Student: The target is large ribosomal subunit protein bL9 from Chloroflexota.

Target sequence: MKILLLQNVKGLGKAGDVREVADGYARNYLIPRGMAVPATPSNLRKAEHQKRIEEEKMKRLAEDAQALAEAISNLTLTFRVKAGEKDKLFGSITNADIALALERELGRPFNKHKIELEEPIKQLGMYNVPIKLMPGLVSEVRVVVEREG

Starting minibinder sequence: NPLIAIFMAIIAPIFDRQLARASGRAARRRVRAIRREFDESMAELAREPDGRQQLFRMVEHRLRGHHQ

A model of the two together, with the target as the first chain:
Amino acid sequence: MKILLLQNVKGLGKAGDVREVADGYARNYLIPRGMAVPATPSNLRKAEHQKRIEEEKMKRLAEDAQALAEAISNLTLTFRVKAGEKDKLFGSITNADIALALERELGRPFNKHKIELEEPIKQLGMYNVPIKLMPGLVSEVRVVVEREG
Amino acid sequence: NPLIAIFMAIIAPIFDRQLARASGRAARRRVRAIRREFDESMAELAREPDGRQQLFRMVEHRLRGHHQ
């Protein structure tokens, strides 16, 4: 019986492989467990269609990631704060403050722990703050801290 | 793994653009280090039996957010 593997099966093959196996092995073990289907033309077309759907979904997610990284890199977050002598803030600007500002600008929540600010900002000036979107994908947002006028 | 390769191909131009914008040696080193970490993370996922499902979950949860 020819079967199409739906997952990796040790000693038999990988997901997507077509194999000839004993009828009993297919009917009583592989198929009931969802590990394979009969390799009919219909099932082969169905598997190819599902594979294409998954590829399209991954493309959309990757494009969304790219668009978000670009939007962040083009964004400037301006904080107008009270400051004393030598441009020192009376308070500070934290990861949470930056996360909230990003949420306001982009319409989606951000995890403050993904904002790589080693210390709260305590002086006026311009800063490039790294935003870790996912492992290995980092964007930078420009943060401008100005004296409240 | 075709899904991981698709993801890497779409993300890769971000690193090229970041390198082009980087001013100075330190900035370029940082971008190259980030790219290396990305490549290593993707290679690790490619070796795992359920790496493609893990990639879907990681990207979907981190980029779309689950605020509920």
């Amino acid at each position: 019986m020819k079967i199409l593997l739906l997952q990796n099966v040790k000693g038999l093959g990988k997901a997507g492989d077509v194999r000839e196996v004993a009828d009993g092995y297919a009917r009583n073990y592989l198929i009931p467990r969802g590990m394979a289907v009969p390799a009919t033309p219909s099932n082969l077309r169905k598997a190819e269609h599902q594979k294409r759907i998954e590829e399209e979904k991954m493309k959309r997610l990757a494009e969304d990631a790219q668009a978000l990284a670009e939007a962040i890199s083009n964004l400037t977050l301006t904080f107008r704060v009270k400051a004393g002598e030598k441009d020192k803030l009376f308070g500070s600007i934290t990861n949470a403050d930056i996360a909230l500002a990003l949420e306001r600008e982009l319409g989606r929540p951000f995890n403050k722990h993904k904002i790589e600010l080693e210390e709260p900002i305590k002086q006026l000036g311009m800063y490039n703050v790294p935003i870790k979107l996912m492992p290995g994908l980092v964007s930078e947002v420009r943060v401008v801290v100005e004296r409240e006028g | 793994n075709p899904l991981i390769a698709i993801f890497m191909a779409i993300i890769a131009p971000i690193f090229d653009r970041q390198l082009a914008r980087a001013s100075g040696r330190a900035a370029r080193r940082r971008v190259r280090a980030i790219r290396r970490e990305f490549d290593e993370s993707m290679a690790e996922l490619a070796r795992e039996p359920d790496g493609r499902q893990q990639l879907f979950r990681m990207v979907e949860h981190r980029l779309r957010g689950h605020h509920q």

Tutor: All the structures and binding effects we discuss are predicted by computer, and none is measured in a laboratory.

Student: What does R17K do in the binder's first helix?

Tutor: It scores about level with the starting design, which remains the current lead. R17 rests against the target's E70 and forms a salt bridge with it, and lysine does the same. Either long, positive side chain seems to suit that glutamate.

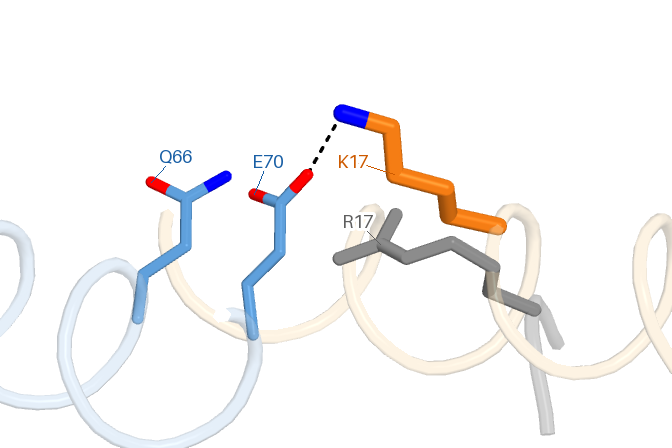
R17K is shown near target Q66 and E70, with the old side chain in gray, the new one in orange and target residues in blue. Throughout, dashed lines are the polar contacts of just the one model drawn; the text follows the consensus of the predictions, so the two can differ.

Student: How about V59F, in the third helix?

Tutor: That mutant underperforms in silico. V59 nestles against the target's L61 and M134, whereas phenylalanine leaves the binder without a reliably predicted placement. Both side chains are hydrophobic, so the ring is probably too large for the space valine fills.

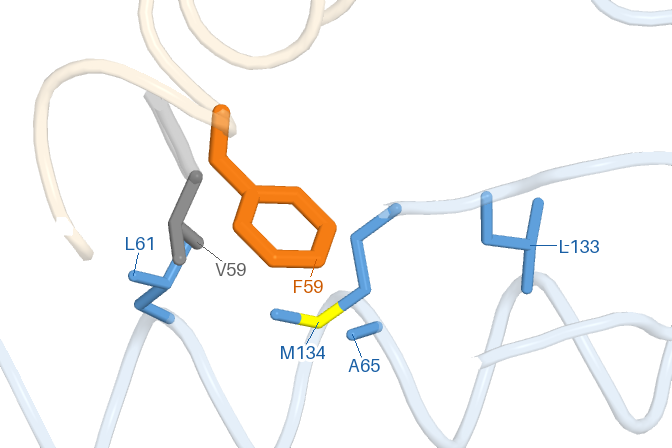
V59F is shown with target L61, A65, L133 and M134.

Student: And F56I, in the same helix?

Tutor: It is expected to be a weaker binder. F56 lies across the target's K57, M58 and L61, and the isoleucine mutant has no dependable model of the complex. A smaller, branched side chain may be unable to cover the surface that the flat ring spans.

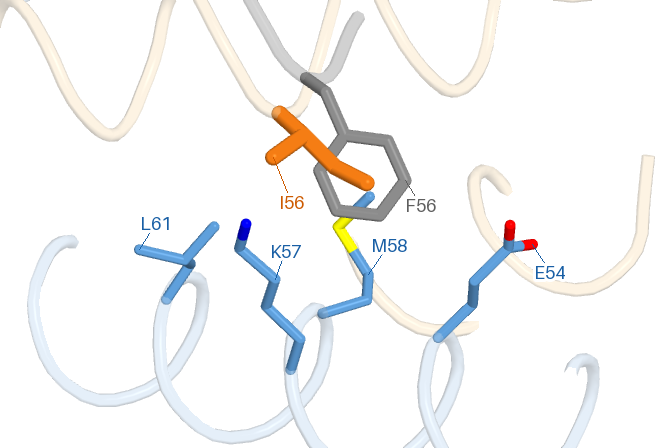
F56I appears beside target E54, K57, M58 and L61.

Student: What happens with R17E?

Tutor: A predicted loss. Arginine pairs with the target's E70, but with glutamate here the binding arrangement becomes uncertain. Since lysine is tolerated, charge is the likely cause: the replacement puts a negative side chain opposite another negative one.

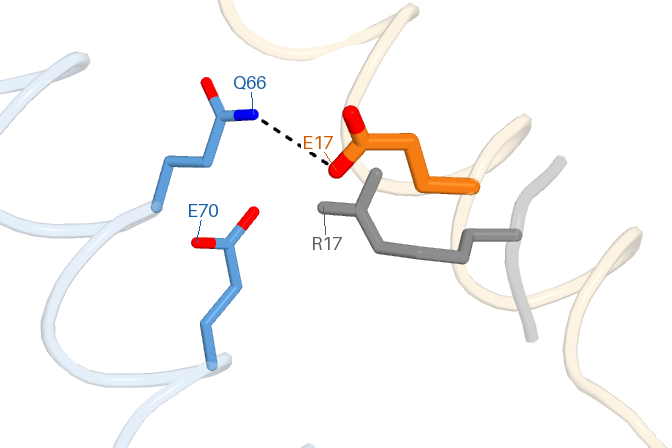
R17E is drawn with target Q66 and E70.

Student: How does M58L fare in the binder's third helix?

Tutor: It is inferior by the score. The binder's M58 touches the target's M134 and P135, while the leucine mutant cannot be placed with confidence. Perhaps the flexible, unbranched methionine follows this surface in a way that leucine cannot, despite their similar size.

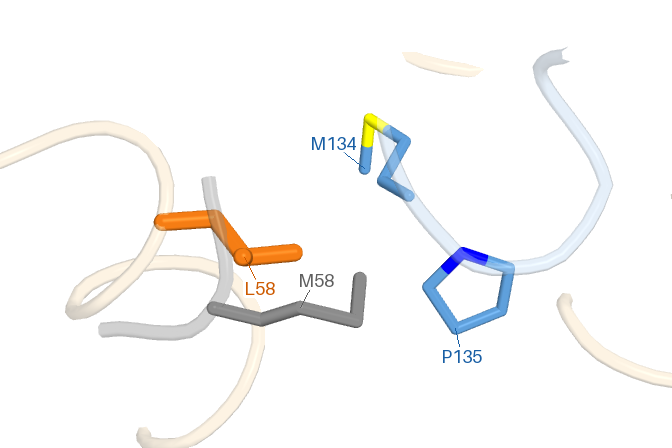
M58L is shown near target M134 and P135, with the mutant laid onto the earlier design's pose.

Student: What about I11L, in the first helix?

Tutor: This mutant is expected to bind more weakly. I11 sits against the target's L137, and with leucine the prediction settles on no trustworthy arrangement. The two side chains are isomers, which suggests that the position of the branch matters here.

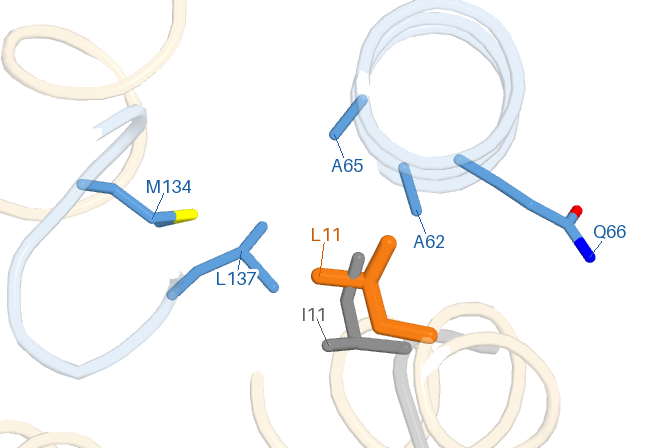
I11L appears with target A62, A65, Q66, M134 and L137.

Student: What does R52G do in the third helix?

Tutor: It brings a large predicted gain and becomes the current lead. R52 only grazes the target's A15 and E54, and glycine only grazes the target's M58. Elsewhere, binder I6 gains contact with target M58, and binder R62 gains a backbone hydrogen bond to target R108, while binder M58 loses target M134. Glycine adds almost no contact itself, so removing a bulky, charged side chain may let the rest of the binder sit better.

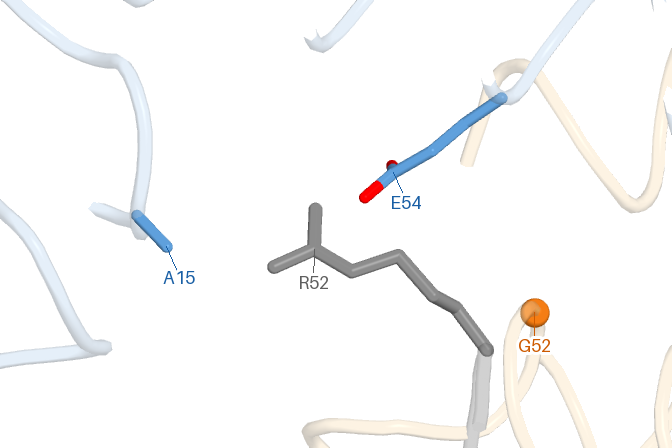
R52G is shown with target A15 and E54.

Student: With G52 carried forward, what does F7H do in the first helix?

Tutor: The mutant is far inferior by the score. F7 contacts the target's M58, A62 and M134, and histidine keeps only M58. New contacts appear elsewhere, including backbone hydrogen bonds from binder I10 to target Q66 and from binder P49 to target N8, but they do not compensate. A smaller, more polar ring seems poorly suited to this hydrophobic patch.

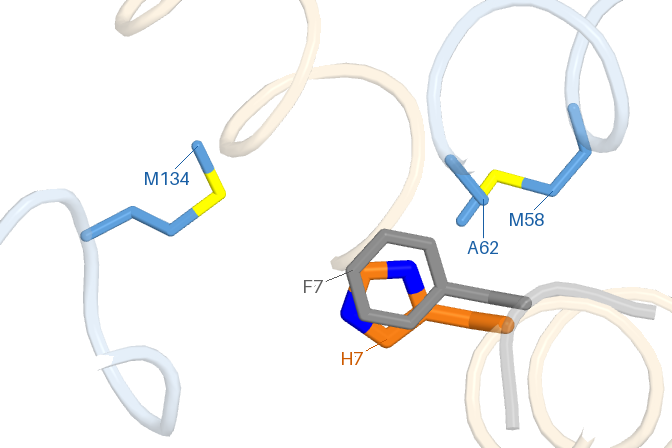
F7H is drawn against target M58, A62 and M134.

Student: And its neighbor, with I6L?

Tutor: That one underperforms the current lead in silico. Leucine meets the same target residues as isoleucine, E55, M58 and K59, so the local contacts do not explain the result. The backbone hydrogen bond from binder R62 to target R108 disappears, which may contribute.

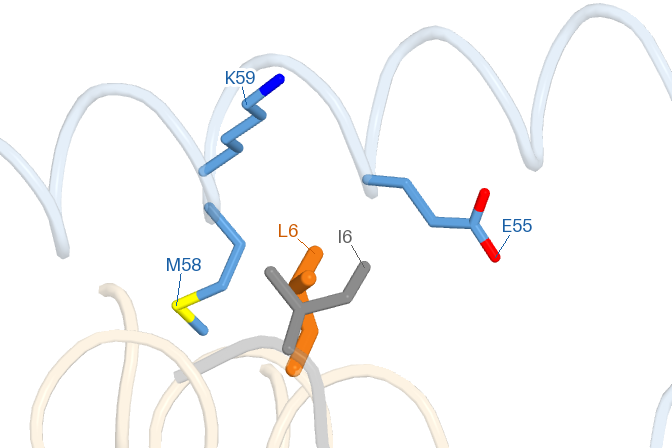
I6L appears beside target E55, M58 and K59.

Student: How does I11W compare?

Tutor: It gives a predicted loss. In the current lead, I11 touches the target's A65, Q66 and L137, and tryptophan keeps these while also reaching A69. Wider contact need not mean a better fit. Taken with I11L, this suggests a site that prefers isoleucine's compact shape, branched close to the backbone.

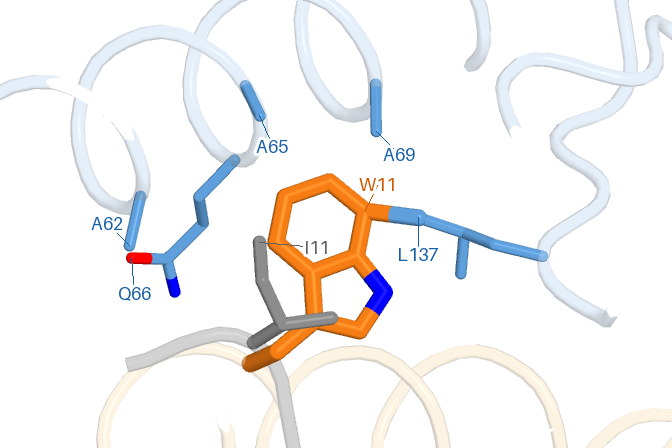
I11W is shown among target A62, A65, Q66, A69 and L137.

Student: What about I14T, a turn further along that helix?

Tutor: The score is essentially unchanged, and the current lead keeps I14. Isoleucine leans on the target's Q66, whereas threonine just brushes Q66 and A69. Binder I10 gains a backbone hydrogen bond to target Q66, while binder R62 and L63 lose theirs to target R108. Close packing at position 14 appears to be dispensable.

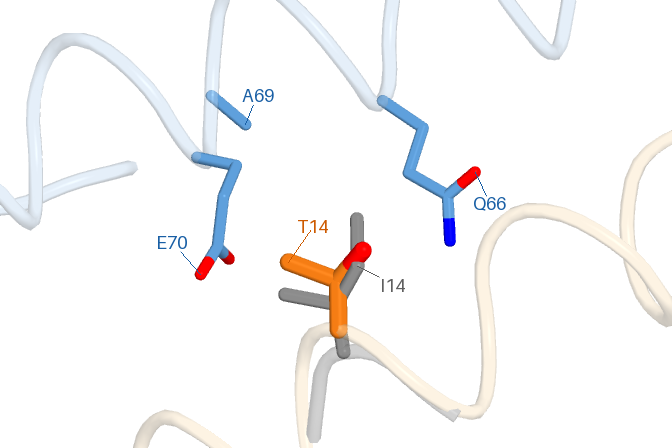
I14T is drawn with target Q66, A69 and E70.

Student: What comes of G65M, near the binder's C-terminus?

Tutor: Neither a predicted gain nor a loss, so glycine stays. G65 hardly meets the target's R108 and P109, and methionine finds no lasting partner. Binder H66 picks up contact with target R108 as binder R62 loses its backbone hydrogen bond there. The added side chain apparently has little to hold on to.

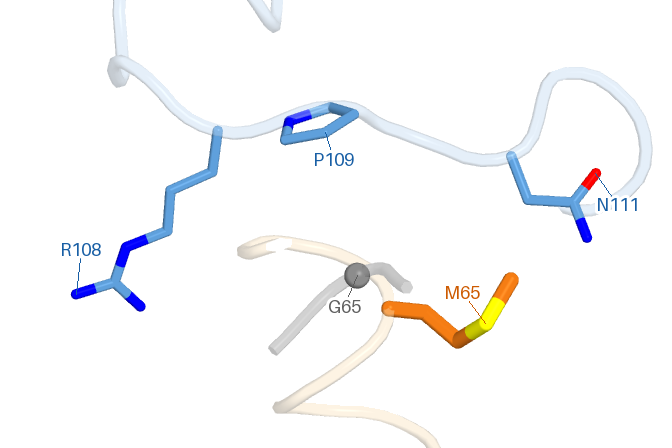
G65M appears near target R108, P109 and N111.

Student: And R62L, in the third helix?

Tutor: This mutant is superior by the score and becomes the current lead. R62 touches the target's M134 and makes hydrogen bonds with R108 and the backbone of L133, but it also sits near the target's positive K114. Leucine instead packs against target L68 and L133. Binder M58 regains target M134, while binder I10 loses target Q66 and binder L63 loses target A65. The likely benefit is less charge repulsion together with a better match to hydrophobic surroundings.

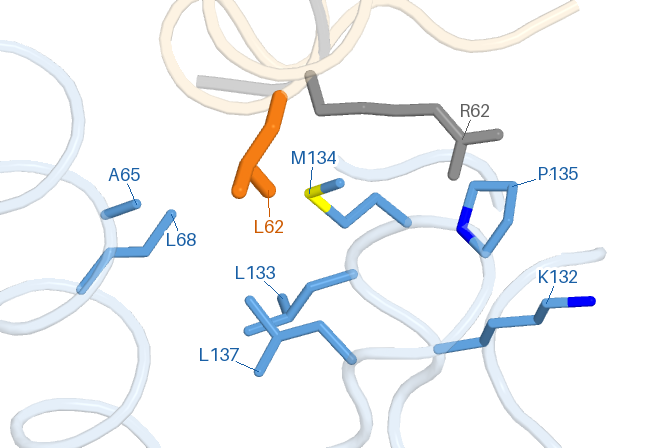
R62L is shown with target residues including L68, L133 and M134.

Student: On top of R52G/R62L, what does R21Q do in the first helix?

Tutor: It performs about the same in silico and is not kept. R21 forms a salt bridge with the target's E70, while glutamine makes no consistent contact. Among other shifts, binder Q18 gains a hydrogen bond to the backbone of target V138, and binder R30 loses its salt bridge with target E140. The R21 pairing may count for little because binder R17 can also serve E70.

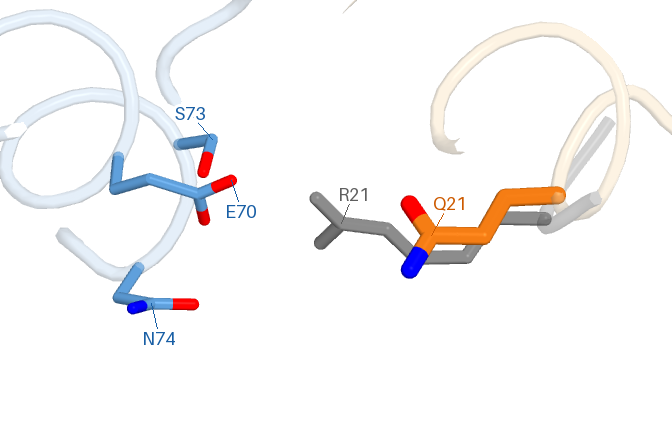
R21Q is drawn beside target E70, S73 and N74.

Student: How about L63F, in the third helix?

Tutor: Predicted binding is about equal, so leucine stays. L63 contacts the target's L61 and D64 and makes a backbone hydrogen bond to R108. Phenylalanine instead lies against target D64, A65, L68 and R108. This looks like an even trade at a position with room for a larger hydrophobic group.

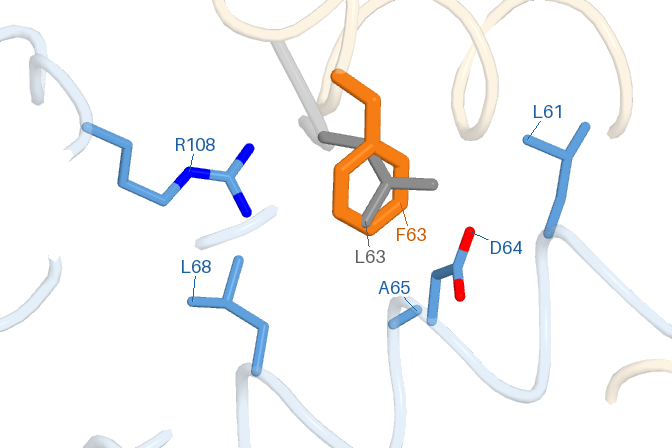
L63F appears with target L61, D64, A65, L68 and R108.

Student: What does I34N do in the second helix?

Tutor: It is expected to be a stronger binder, and it takes over as the current lead. I34 touches the target's V138, and asparagine reaches both G136 and V138. Binder I11 and I14 gain contact with target L137, and binder F15 with target G136, although I11 loses target A65 and the bridge from binder R30 to target E140 goes. Asparagine shows no hydrogen bond to the target, so it may help by letting the first helix settle against this loop and strand.

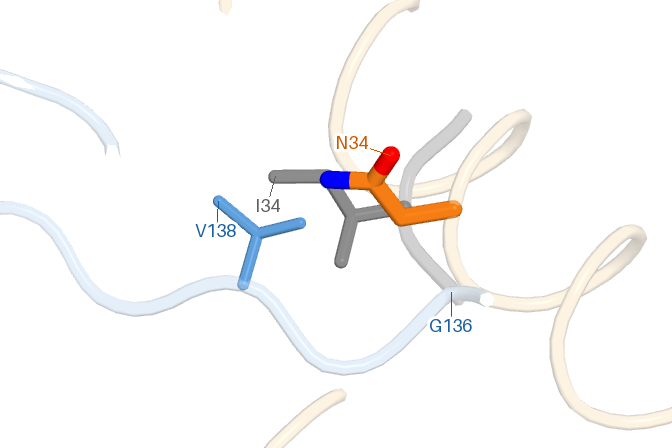
I34N is shown beside target G136 and V138.

Student: And H66Y, in the third helix?

Tutor: It roughly ties with the current lead by the score and is not carried forward. H66 only skims the target's P109, while tyrosine rests on target L68 and R108. The contacts do not explain why this extra packing brings no predicted gain.

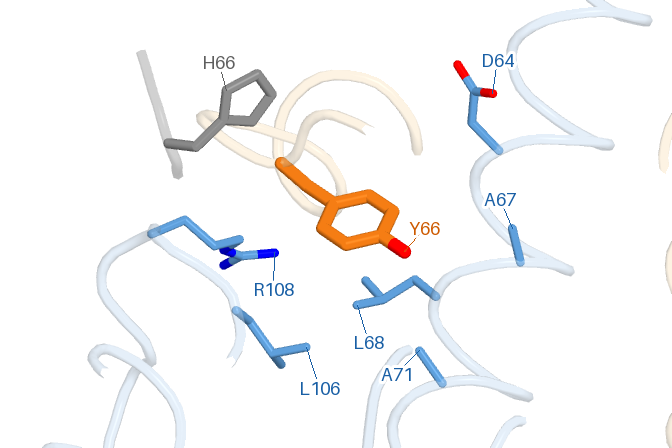
H66Y is shown with target residues including L68 and R108, with the old binder laid onto the new pose.

Student: Which design is best overall?

Tutor: The one carrying R52G/R62L/I34N. It far outperforms the starting design in silico, and its interface is predicted with confidence.

Its sequence is: NPLIAIFMAIIAPIFDRQLARASGRAARRRVRANRREFDESMAELAREPDGGQQLFRMVEHLLRGHHQ

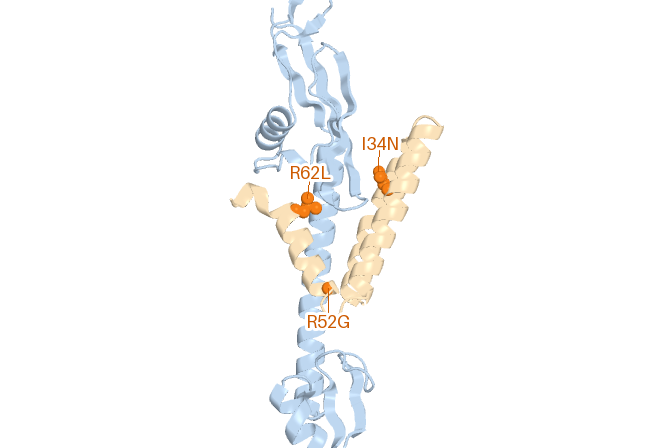
The whole final complex is shown with the target in pale blue, the binder in pale orange and the side chains that differ from the start as orange spheres.

Student: So what does this target want from a binder?

Tutor: The predictions favor a closely fitted hydrophobic face, built from the binder's first and third helices, over the target's helix around M58, L61 and A62 and its stretch from L133 to V138. On the binder, that means phenylalanine at 7 and 56, isoleucine at 6 and 11, methionine at 58 and a small valine at 59. L3, I10 and L55 also pack there, though no mutant probes them. Around this core, the predictions favor a positive residue at 17 facing target E70, glycine over arginine at 52, leucine over arginine at 62 and asparagine over isoleucine at 34. Binder positions 14, 21, 63, 65 and 66 tolerate the replacements tried.

The predictions argue most strongly against histidine at binder position 7, and also against a negative charge at 17, a positive charge near target K114 and bulky rings at 11 or 59. Even swaps between similar hydrophobic residues at 6, 11 and 58 bring predicted losses, so this surface appears to need a matching shape as well as nonpolar chemistry.